Designing an antibody Fv against a Rhizophagus clarus RGS domain-containing protein

The target is an RGS domain-containing protein from Rhizophagus clarus, or one domain of it: MTSSSSVSFPVLVEVVQKYNTEGLIKFLRNEETLKEIHFNKTFFKRLYDEEIMGHLFLKLTRQEFREFRMKIRPALELEEFVENLSMYNNYEQVFLH

The starting Fv, with heavy (HC) and light (LC) chains each numbered sequentially: VH: EVQLVESGGGLIQPGGSLRLSCAASGFDISDYAMSWVRQAPGKGLEWVSVIQDETGTNYADSVKGRFTISRDNSKNTLYLQMNSLRAEDTAVYYCARKFLRRLRYWGQGTLVTVSS VL: DIQMTQSPSSVSASVGDRVTITCRASQGIKDRVAWYQQKPGKAPKLLIYATDLLRSGVPSRFSGSGSGTDFTLTISSLQPEDFATYYCQQEDFNGLPTFGPGTKVDIK

Predicted structure:
Amino acid sequence: MTSSSSVSFPVLVEVVQKYNTEGLIKFLRNEETLKEIHFNKTFFKRLYDEEIMGHLFLKLTRQEFREFRMKIRPALELEEFVENLSMYNNYEQVFLH
Amino acid sequence: EVQLVESGGGLIQPGGSLRLSCAASGFDISDYAMSWVRQAPGKGLEWVSVIQDETGTNYADSVKGRFTISRDNSKNTLYLQMNSLRAEDTAVYYCARKFLRRLRYWGQGTLVTVSS
Amino acid sequence: DIQMTQSPSSVSASVGDRVTITCRASQGIKDRVAWYQQKPGKAPKLLIYATDLLRSGVPSRFSGSGSGTDFTLTISSLQPEDFATYYCQQEDFNGLPTFGPGTKVDIK
Repeated sequence: MTSSSSVSFPVLVEVVQKYNTEGLIKFLRNEETLKEIHFNKTFFKRLYDEEIMGHLFLKLTRQEFREFRMKIRPALELEEFVENLSMYNNYEQVFLH
Repeated sequence: EVQLVESGGGLIQPGGSLRLSCAASGFDISDYAMSWVRQAPGKGLEWVSVIQDETGTNYADSVKGRFTISRDNSKNTLYLQMNSLRAEDTAVYYCARKFLRRLRYWGQGTLVTVSS
Repeated sequence: DIQMTQSPSSVSASVGDRVTITCRASQGIKDRVAWYQQKPGKAPKLLIYATDLLRSGVPSRFSGSGSGTDFTLTISSLQPEDFATYYCQQEDFNGLPTFGPGTKVDIK
């Protein structure tokens, strides 16, 4: 049975931080807000080959995403996505407690 | 598997020139930043130079103007051209593949000795 | 210009001891330090990257921690094969690698 599921945004940064490489790749392939980035095969191959996990991924800058051979605009969008995850978590810490 | 093999080291007099090569296999050298790191006998690691993936080059101040990093993608080979060599350039020279602030793969090094 | 220091410069320890090596940057630029092990006559090997992530195949007795300017490599129970020199590494403001001077670990 295949189930249709929508991943609500934002995803908690704590969940993404704990992904191993395989989990990170699955997350990125299925994240609806990243759909327009059109990740290529080289991007995922480098995640695999360099054993990039969620913890490191969430700290990458747009310049570092360029090391995955991303063009500047997609790299900026990915950087903003990562920053938004962190900002949401900080909002919950500050304003909900 | 990923391999890096340096060659071209040897004995040279001060003021001389030497070109080091680093043959890469298991990956396309054009896909990664590549770096040279050296180690003088009995001393620590010293970064020498980097060539970025698709963009510029950078050098340690101690070698700037004397050393040139380059690569030939058709031969999958990294080079370090060393001119105006000095005794303090005596070291084992390693090539390494750089990605995201780390050097995961290193060659075994080639010795350069600069003495009269 | 980021300068890196390491302490101690050397340590002698017995098998089973806990060994701690500290790396300090002159300025806090990033919380992403790499640690390398080098045995005599061999190329350095990456142990830890991004401060606390072990490279695949590195024994779990190795761990990394730290933030700001101060970073630590710990060997929780020293083994005979851990005789080596250990280097920390960061990148300066220009993205250029900067190595610490090394810490030599000798087995008693």

Every structure and binding change here is computed from predicted interfaces, not measured.

1. Would HC L100R tighten or loosen the grip on the target? This CDR-H3 leucine nestles among target I52, L60, E64 and F68, and its backbone hydrogen-bonds to E67. The mutation is predicted to loosen it greatly. The variant cannot be placed reliably, but a long, charged side chain probably suits this largely hydrophobic spot poorly. The starting design remains our baseline.

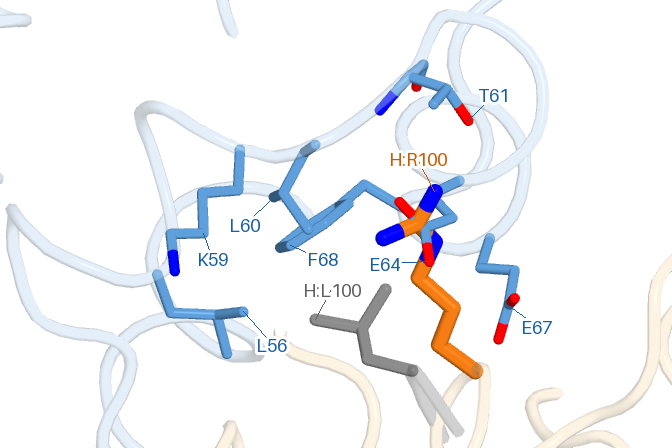
HC L100R laid onto the earlier pose, with the old side chain gray, the new one orange, and target residues including L60, E64, E67 and F68 blue. Only one of the repeated predictions is pictured each time, with dashes for its possible hydrogen bonds; the discussion ignores those that don't recur across predictions.

2. Could HC F99I boost binding? The CDR-H3 phenylalanine rests against target R46, E50, E67 and F68. No, it reduces predicted binding, and the baseline stands. Isoleucine reaches only E50 and F68, although HC D31 now leans on target R46. The smaller, branched side chain apparently cannot cover what the ring does.

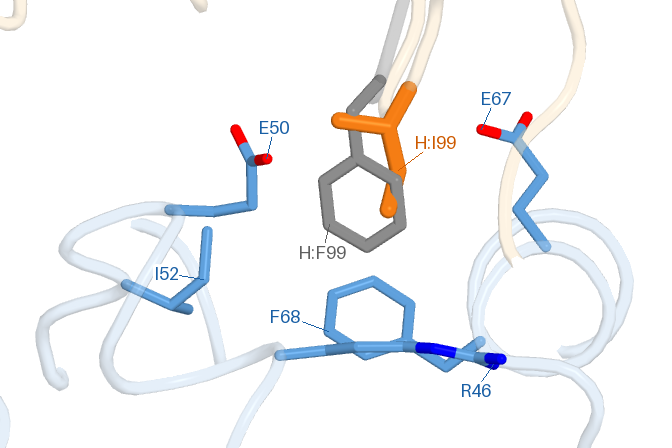
HC F99I with target R46, E50, I52, E67 and F68.

3. How would you rate HC R104S? This CDR-H3 arginine lies against target E51, forms a salt bridge with it and hydrogen-bonds to the D49 backbone. Neutral, the prediction says, so arginine stays. Serine hydrogen-bonds to target E50, while new hydrogen bonds join HC Q52 to target R69 and LC R32 to target K59. These may offset what is lost.

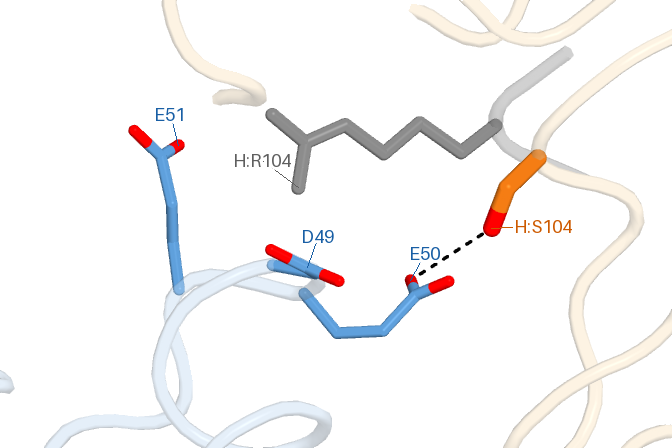
HC R104S with target D49, E50 and E51.

4. Does HC Y32K raise binding? The CDR-H1 tyrosine only grazes target R46, D49 and E50. It doesn't; computed binding falls, and we keep the baseline. Lysine forms a salt bridge with target D49 but sits near the positive K45 and R46, and HC D31 loses its bridge to R46. Repulsion plausibly outweighs the new pairing.

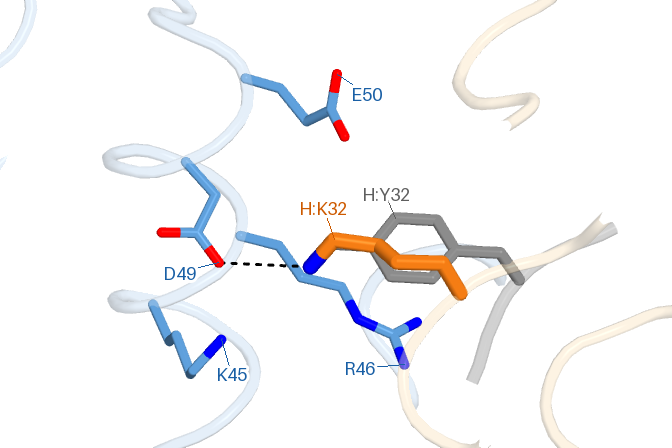
HC Y32K with target K45, R46, D49 and E50.

5. True or false: HC F99W, enlarging the ring that meets target R46, E50, E67 and F68, would cost some binding? True, and the predicted loss is large, so phenylalanine stays. Tryptophan keeps those partners, adds target I52 and hydrogen-bonds to the E67 backbone. But HC L100 leaves I52, HC R102 loses its hydrogen bond to E50, and HC R104 its salt bridge to target E51. The extra bulk seems to unsettle the loop.

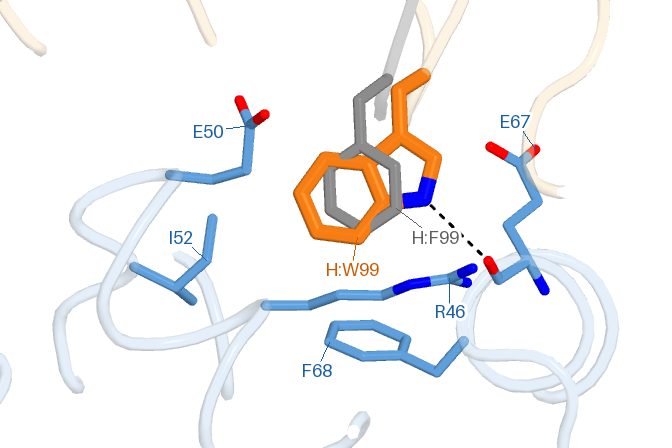
HC F99W with target R46, E50, I52, E67 and F68.

6. If we make HC R101G, removing a CDR-H3 salt bridge to target E64, do we lose affinity? No, we gain predicted affinity, and this becomes the baseline. Glycine has no lasting contact itself. Elsewhere, HC R104 settles against target E50, LC L53 against target L56 and LC F93 against target Q63, while some contacts lapse, including HC L100 with target I52. Glycine's flexibility may let the loop seat better.

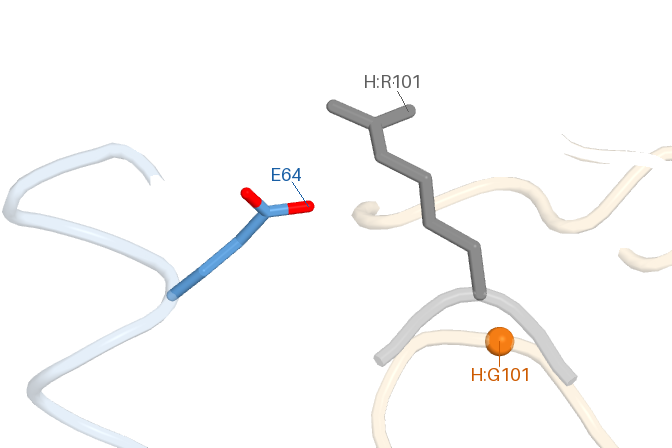
HC R101G with target E64.

7. Would LC F93W tighten or loosen the grip? This CDR-L3 phenylalanine now lies along target Q63, E64 and E67. Neither, by the prediction, and the baseline holds. Tryptophan keeps Q63 and E64 but not E67, suggesting that this polar surface has little more to offer a larger ring.

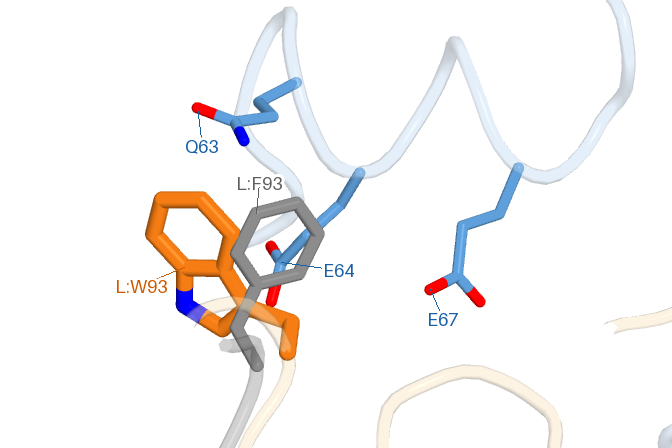
LC F93W with target Q63, E64 and E67.

8. Could LC S56I boost binding? The CDR-L2 serine hydrogen-bonds to target E51 through both its backbone and its hydroxyl. No, modelled binding drops, so serine stays. Isoleucine keeps the backbone bond and touches E51, but the hydroxyl bond is gone and LC L53 slips off target H55. The glutamate probably prefers a polar partner.

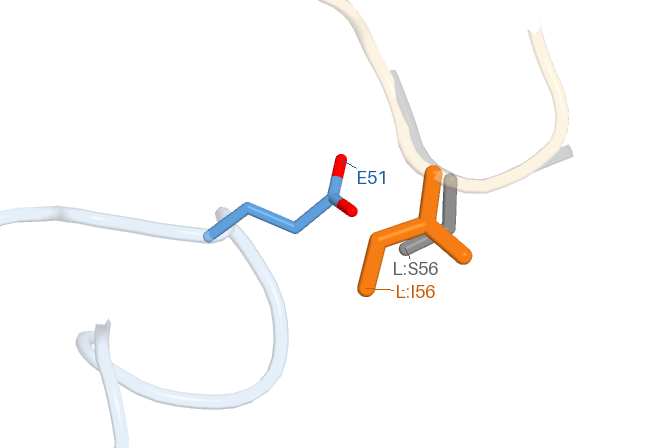
LC S56I with target E51.

9. How would you rate HC Y32W, where tyrosine just brushes target R46, D49, E50 and R69? Beneficial, the model predicts, and we carry it into the baseline alongside HC R101G. Tryptophan presses against target R46 and E50 with no contacts lost elsewhere. Its broad, uncharged ring likely fills a gap without the repulsion lysine meets in step 4.

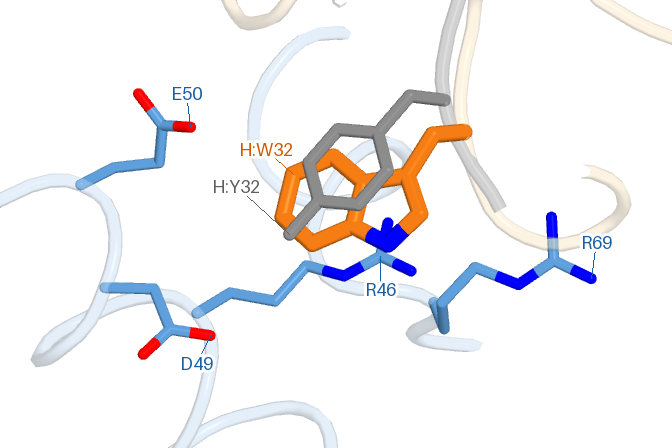
HC Y32W with target R46, D49, E50 and R69.

10. True or false: LC Y49F would cost some binding? This framework tyrosine leans on target E51 and hydrogen-bonds to its backbone. False; predicted binding is retained, though the baseline keeps tyrosine. Phenylalanine still leans on E51, LC N94 gains a hydrogen bond to target Q63, and HC W32 leaves target E50. The hydroxyl appears dispensable.

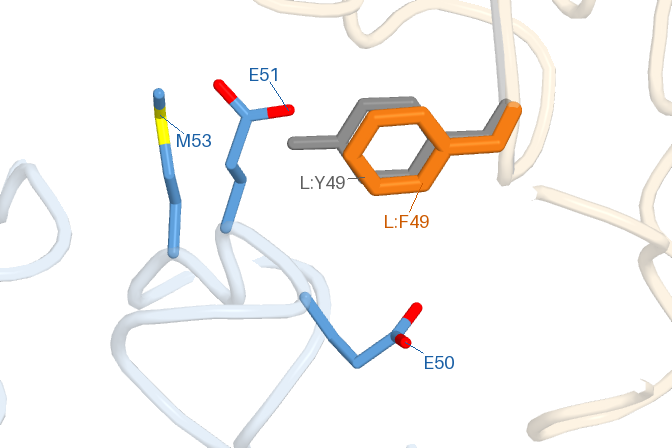
LC Y49F with target E50, E51 and M53.

11. Does HC R102A raise binding? This CDR-H3 arginine holds target E50 by a salt bridge and a hydrogen bond to its backbone. It doesn't; predicted binding falls steeply, and arginine stays. Alanine makes no persistent contact, and target E51 loses both its bridge to HC R104 and its hydrogen bond from LC Y49. Contacts gained around target L56, K59 and L60 do not compensate, so the arginine probably anchors the binder on this acidic stretch.

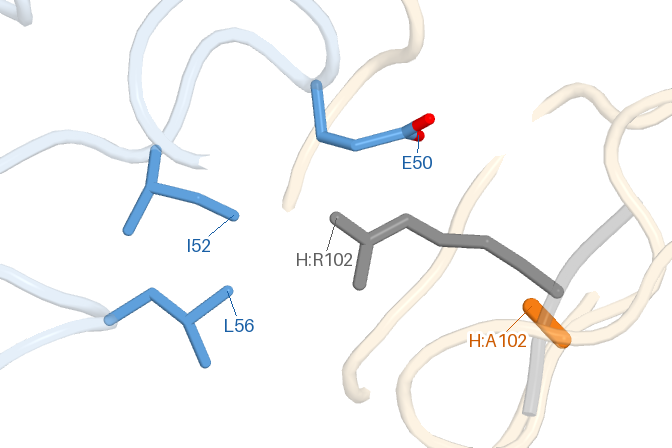
HC R102A with target E50, I52 and L56.

12. If we make HC L100Y, do we lose affinity? The leucine now sits against target E64, E67 and F68, its backbone still bonded to E67. Yes, computed affinity falls sharply, and the baseline is unchanged. No trustworthy bound arrangement emerges, so we can only suspect that tyrosine is too bulky for the space.

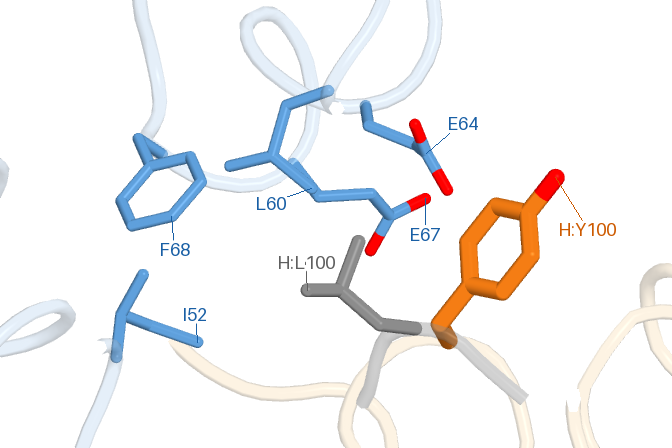
HC L100Y with target I52, L60, E64, E67 and F68.

13. Would HC L100I, placing leucine's isomer beside target E64, E67 and F68, tighten or loosen the grip? Loosen it, in the model, so leucine stays. Isoleucine keeps E64 and E67, including the backbone bond, and reaches target L56 and L60. It loses F68, however, and LC L53 comes away from L56. Since size is unchanged, side-chain shape likely matters here.

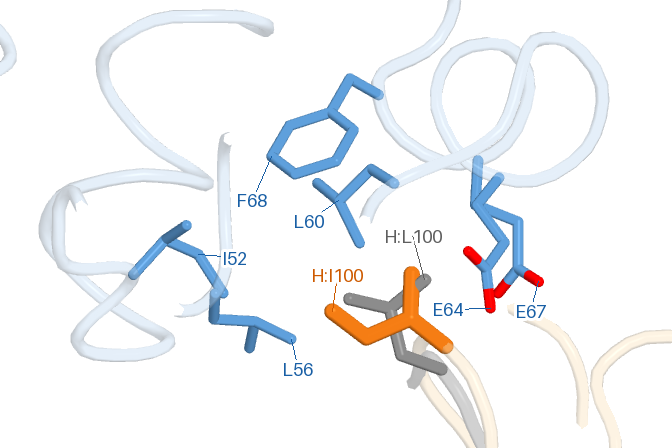
HC L100I with target L56, L60, E64, E67 and F68.

14. Could LC L54V boost binding? This CDR-L2 leucine makes only glancing contact with target E51. No, binding is expected to stay level, and we keep the baseline. Valine has no stable contact with the target, so the position probably contributes little with either side chain.

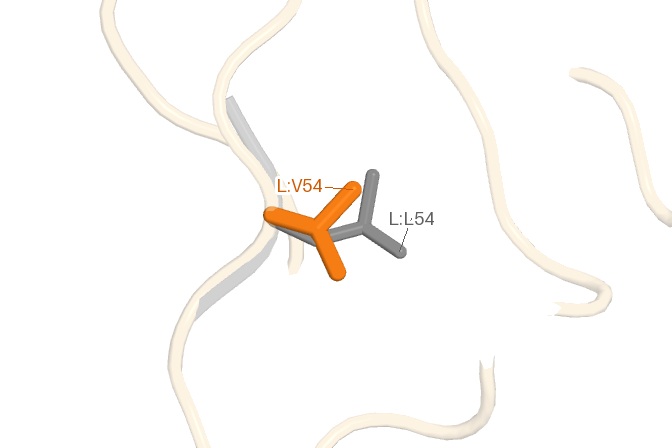
LC L54V, with no target residue near enough to draw.

15. How would you rate LC Y49N, replacing the tyrosine that rests on target E51 and bonds to its backbone? Harmful, by the prediction, so tyrosine stays. Asparagine loses both interactions and merely skims target L56. HC W32 and HC R104 also give up contacts with target E50, though LC R55 gains one. Taken with step 10, this suggests that the ring is the useful part.

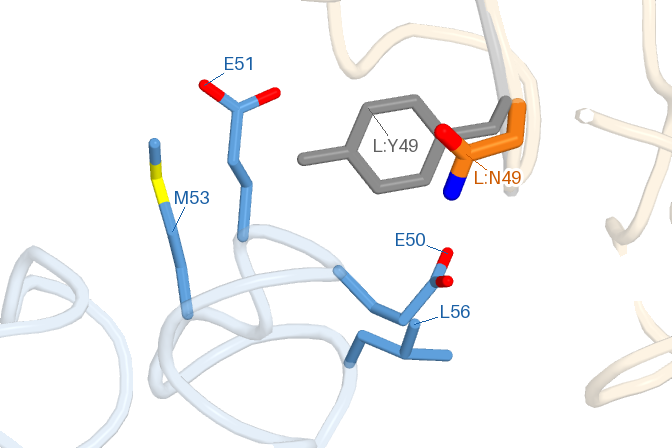
LC Y49N with target E50, E51, M53 and L56.

16. Does LC R55L raise binding? This CDR-L2 arginine scarcely reaches target E51. It doesn't; it lowers modelled binding, and the baseline stands. Leucine does settle against E51, but HC R104 loses its hold on target E50, salt bridge included, and bonds to the target D49 backbone instead. The cost may be indirect, arising from rearranged neighbours.

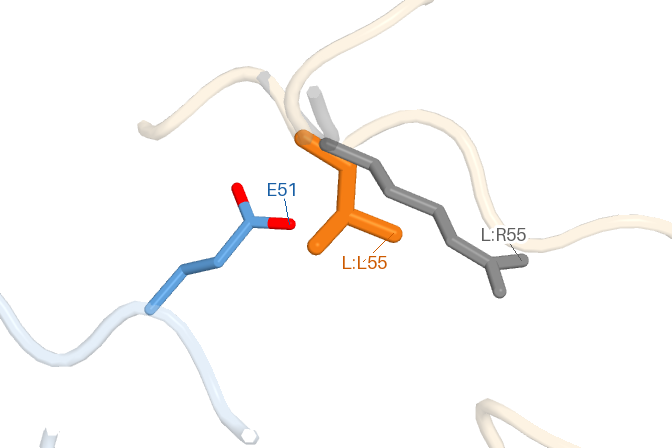
LC R55L with target E51.

17. True or false: LC S56R, replacing the serine hydrogen-bonded to target E51, would cost some binding? False; predicted binding is about the same, and the mutation is not adopted. Arginine keeps the backbone bond, lies against E51 in a salt bridge and hydrogen-bonds to the target Y48 backbone. HC D53 also pairs with target R69. These contacts do not explain the absence of a gain.

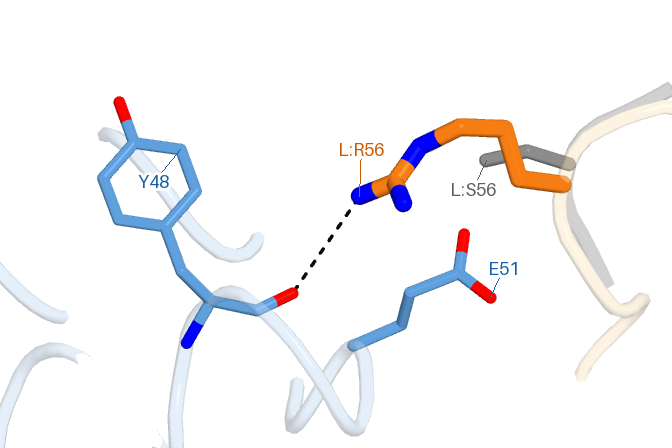
LC S56R with target Y48 and E51.

The best design carries HC R101G and HC Y32W, and is predicted to bind far better than the start, with a confidently modelled interface: VH: EVQLVESGGGLIQPGGSLRLSCAASGFDISDWAMSWVRQAPGKGLEWVSVIQDETGTNYADSVKGRFTISRDNSKNTLYLQMNSLRAEDTAVYYCARKFLGRLRYWGQGTLVTVSS VL: DIQMTQSPSSVSASVGDRVTITCRASQGIKDRVAWYQQKPGKAPKLLIYATDLLRSGVPSRFSGSGSGTDFTLTISSLQPEDFATYYCQQEDFNGLPTFGPGTKVDIK

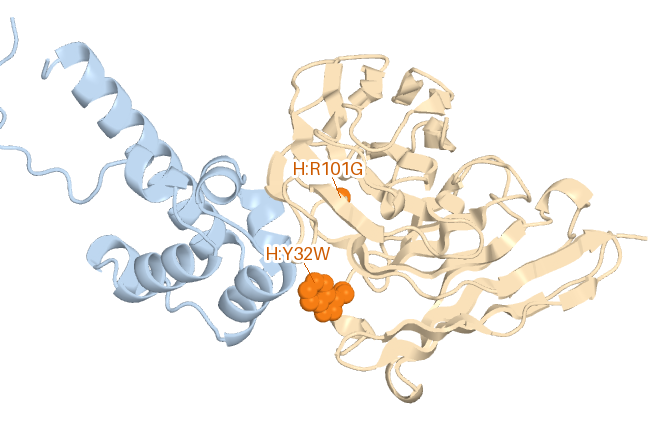
The final complex, with the target pale blue, the binder pale orange, and the changes HC Y32W and HC R101G as orange spheres.

So what does this target want? The predictions favor an interface built around CDR-H3. They call for phenylalanine at HC 99 against target R46, E50, E67 and F68, leucine at HC 100 beside F68, and arginine at HC 102 on E50. HC R97 and the more replaceable HC R104 add positive charge at the acidic patch of target E50 and E51. Glycine is favored over arginine at HC 101, and tryptophan at HC 32 covers target R46 and E50.

On the light chain, the predictions favor an aromatic ring at LC 49, arginine at LC 55 and a hydrogen-bonding side chain at LC 56, all near target E51. LC R32 pairs with target E64, while LC A50 and LC L53 cover target L56.

They disfavor changing size or shape at HC 99 and HC 100, removing HC R102, putting positive charge at HC 32, and placing aliphatic side chains at LC 55 or LC 56. A new contact is best judged together with what the neighbouring residues give up for it.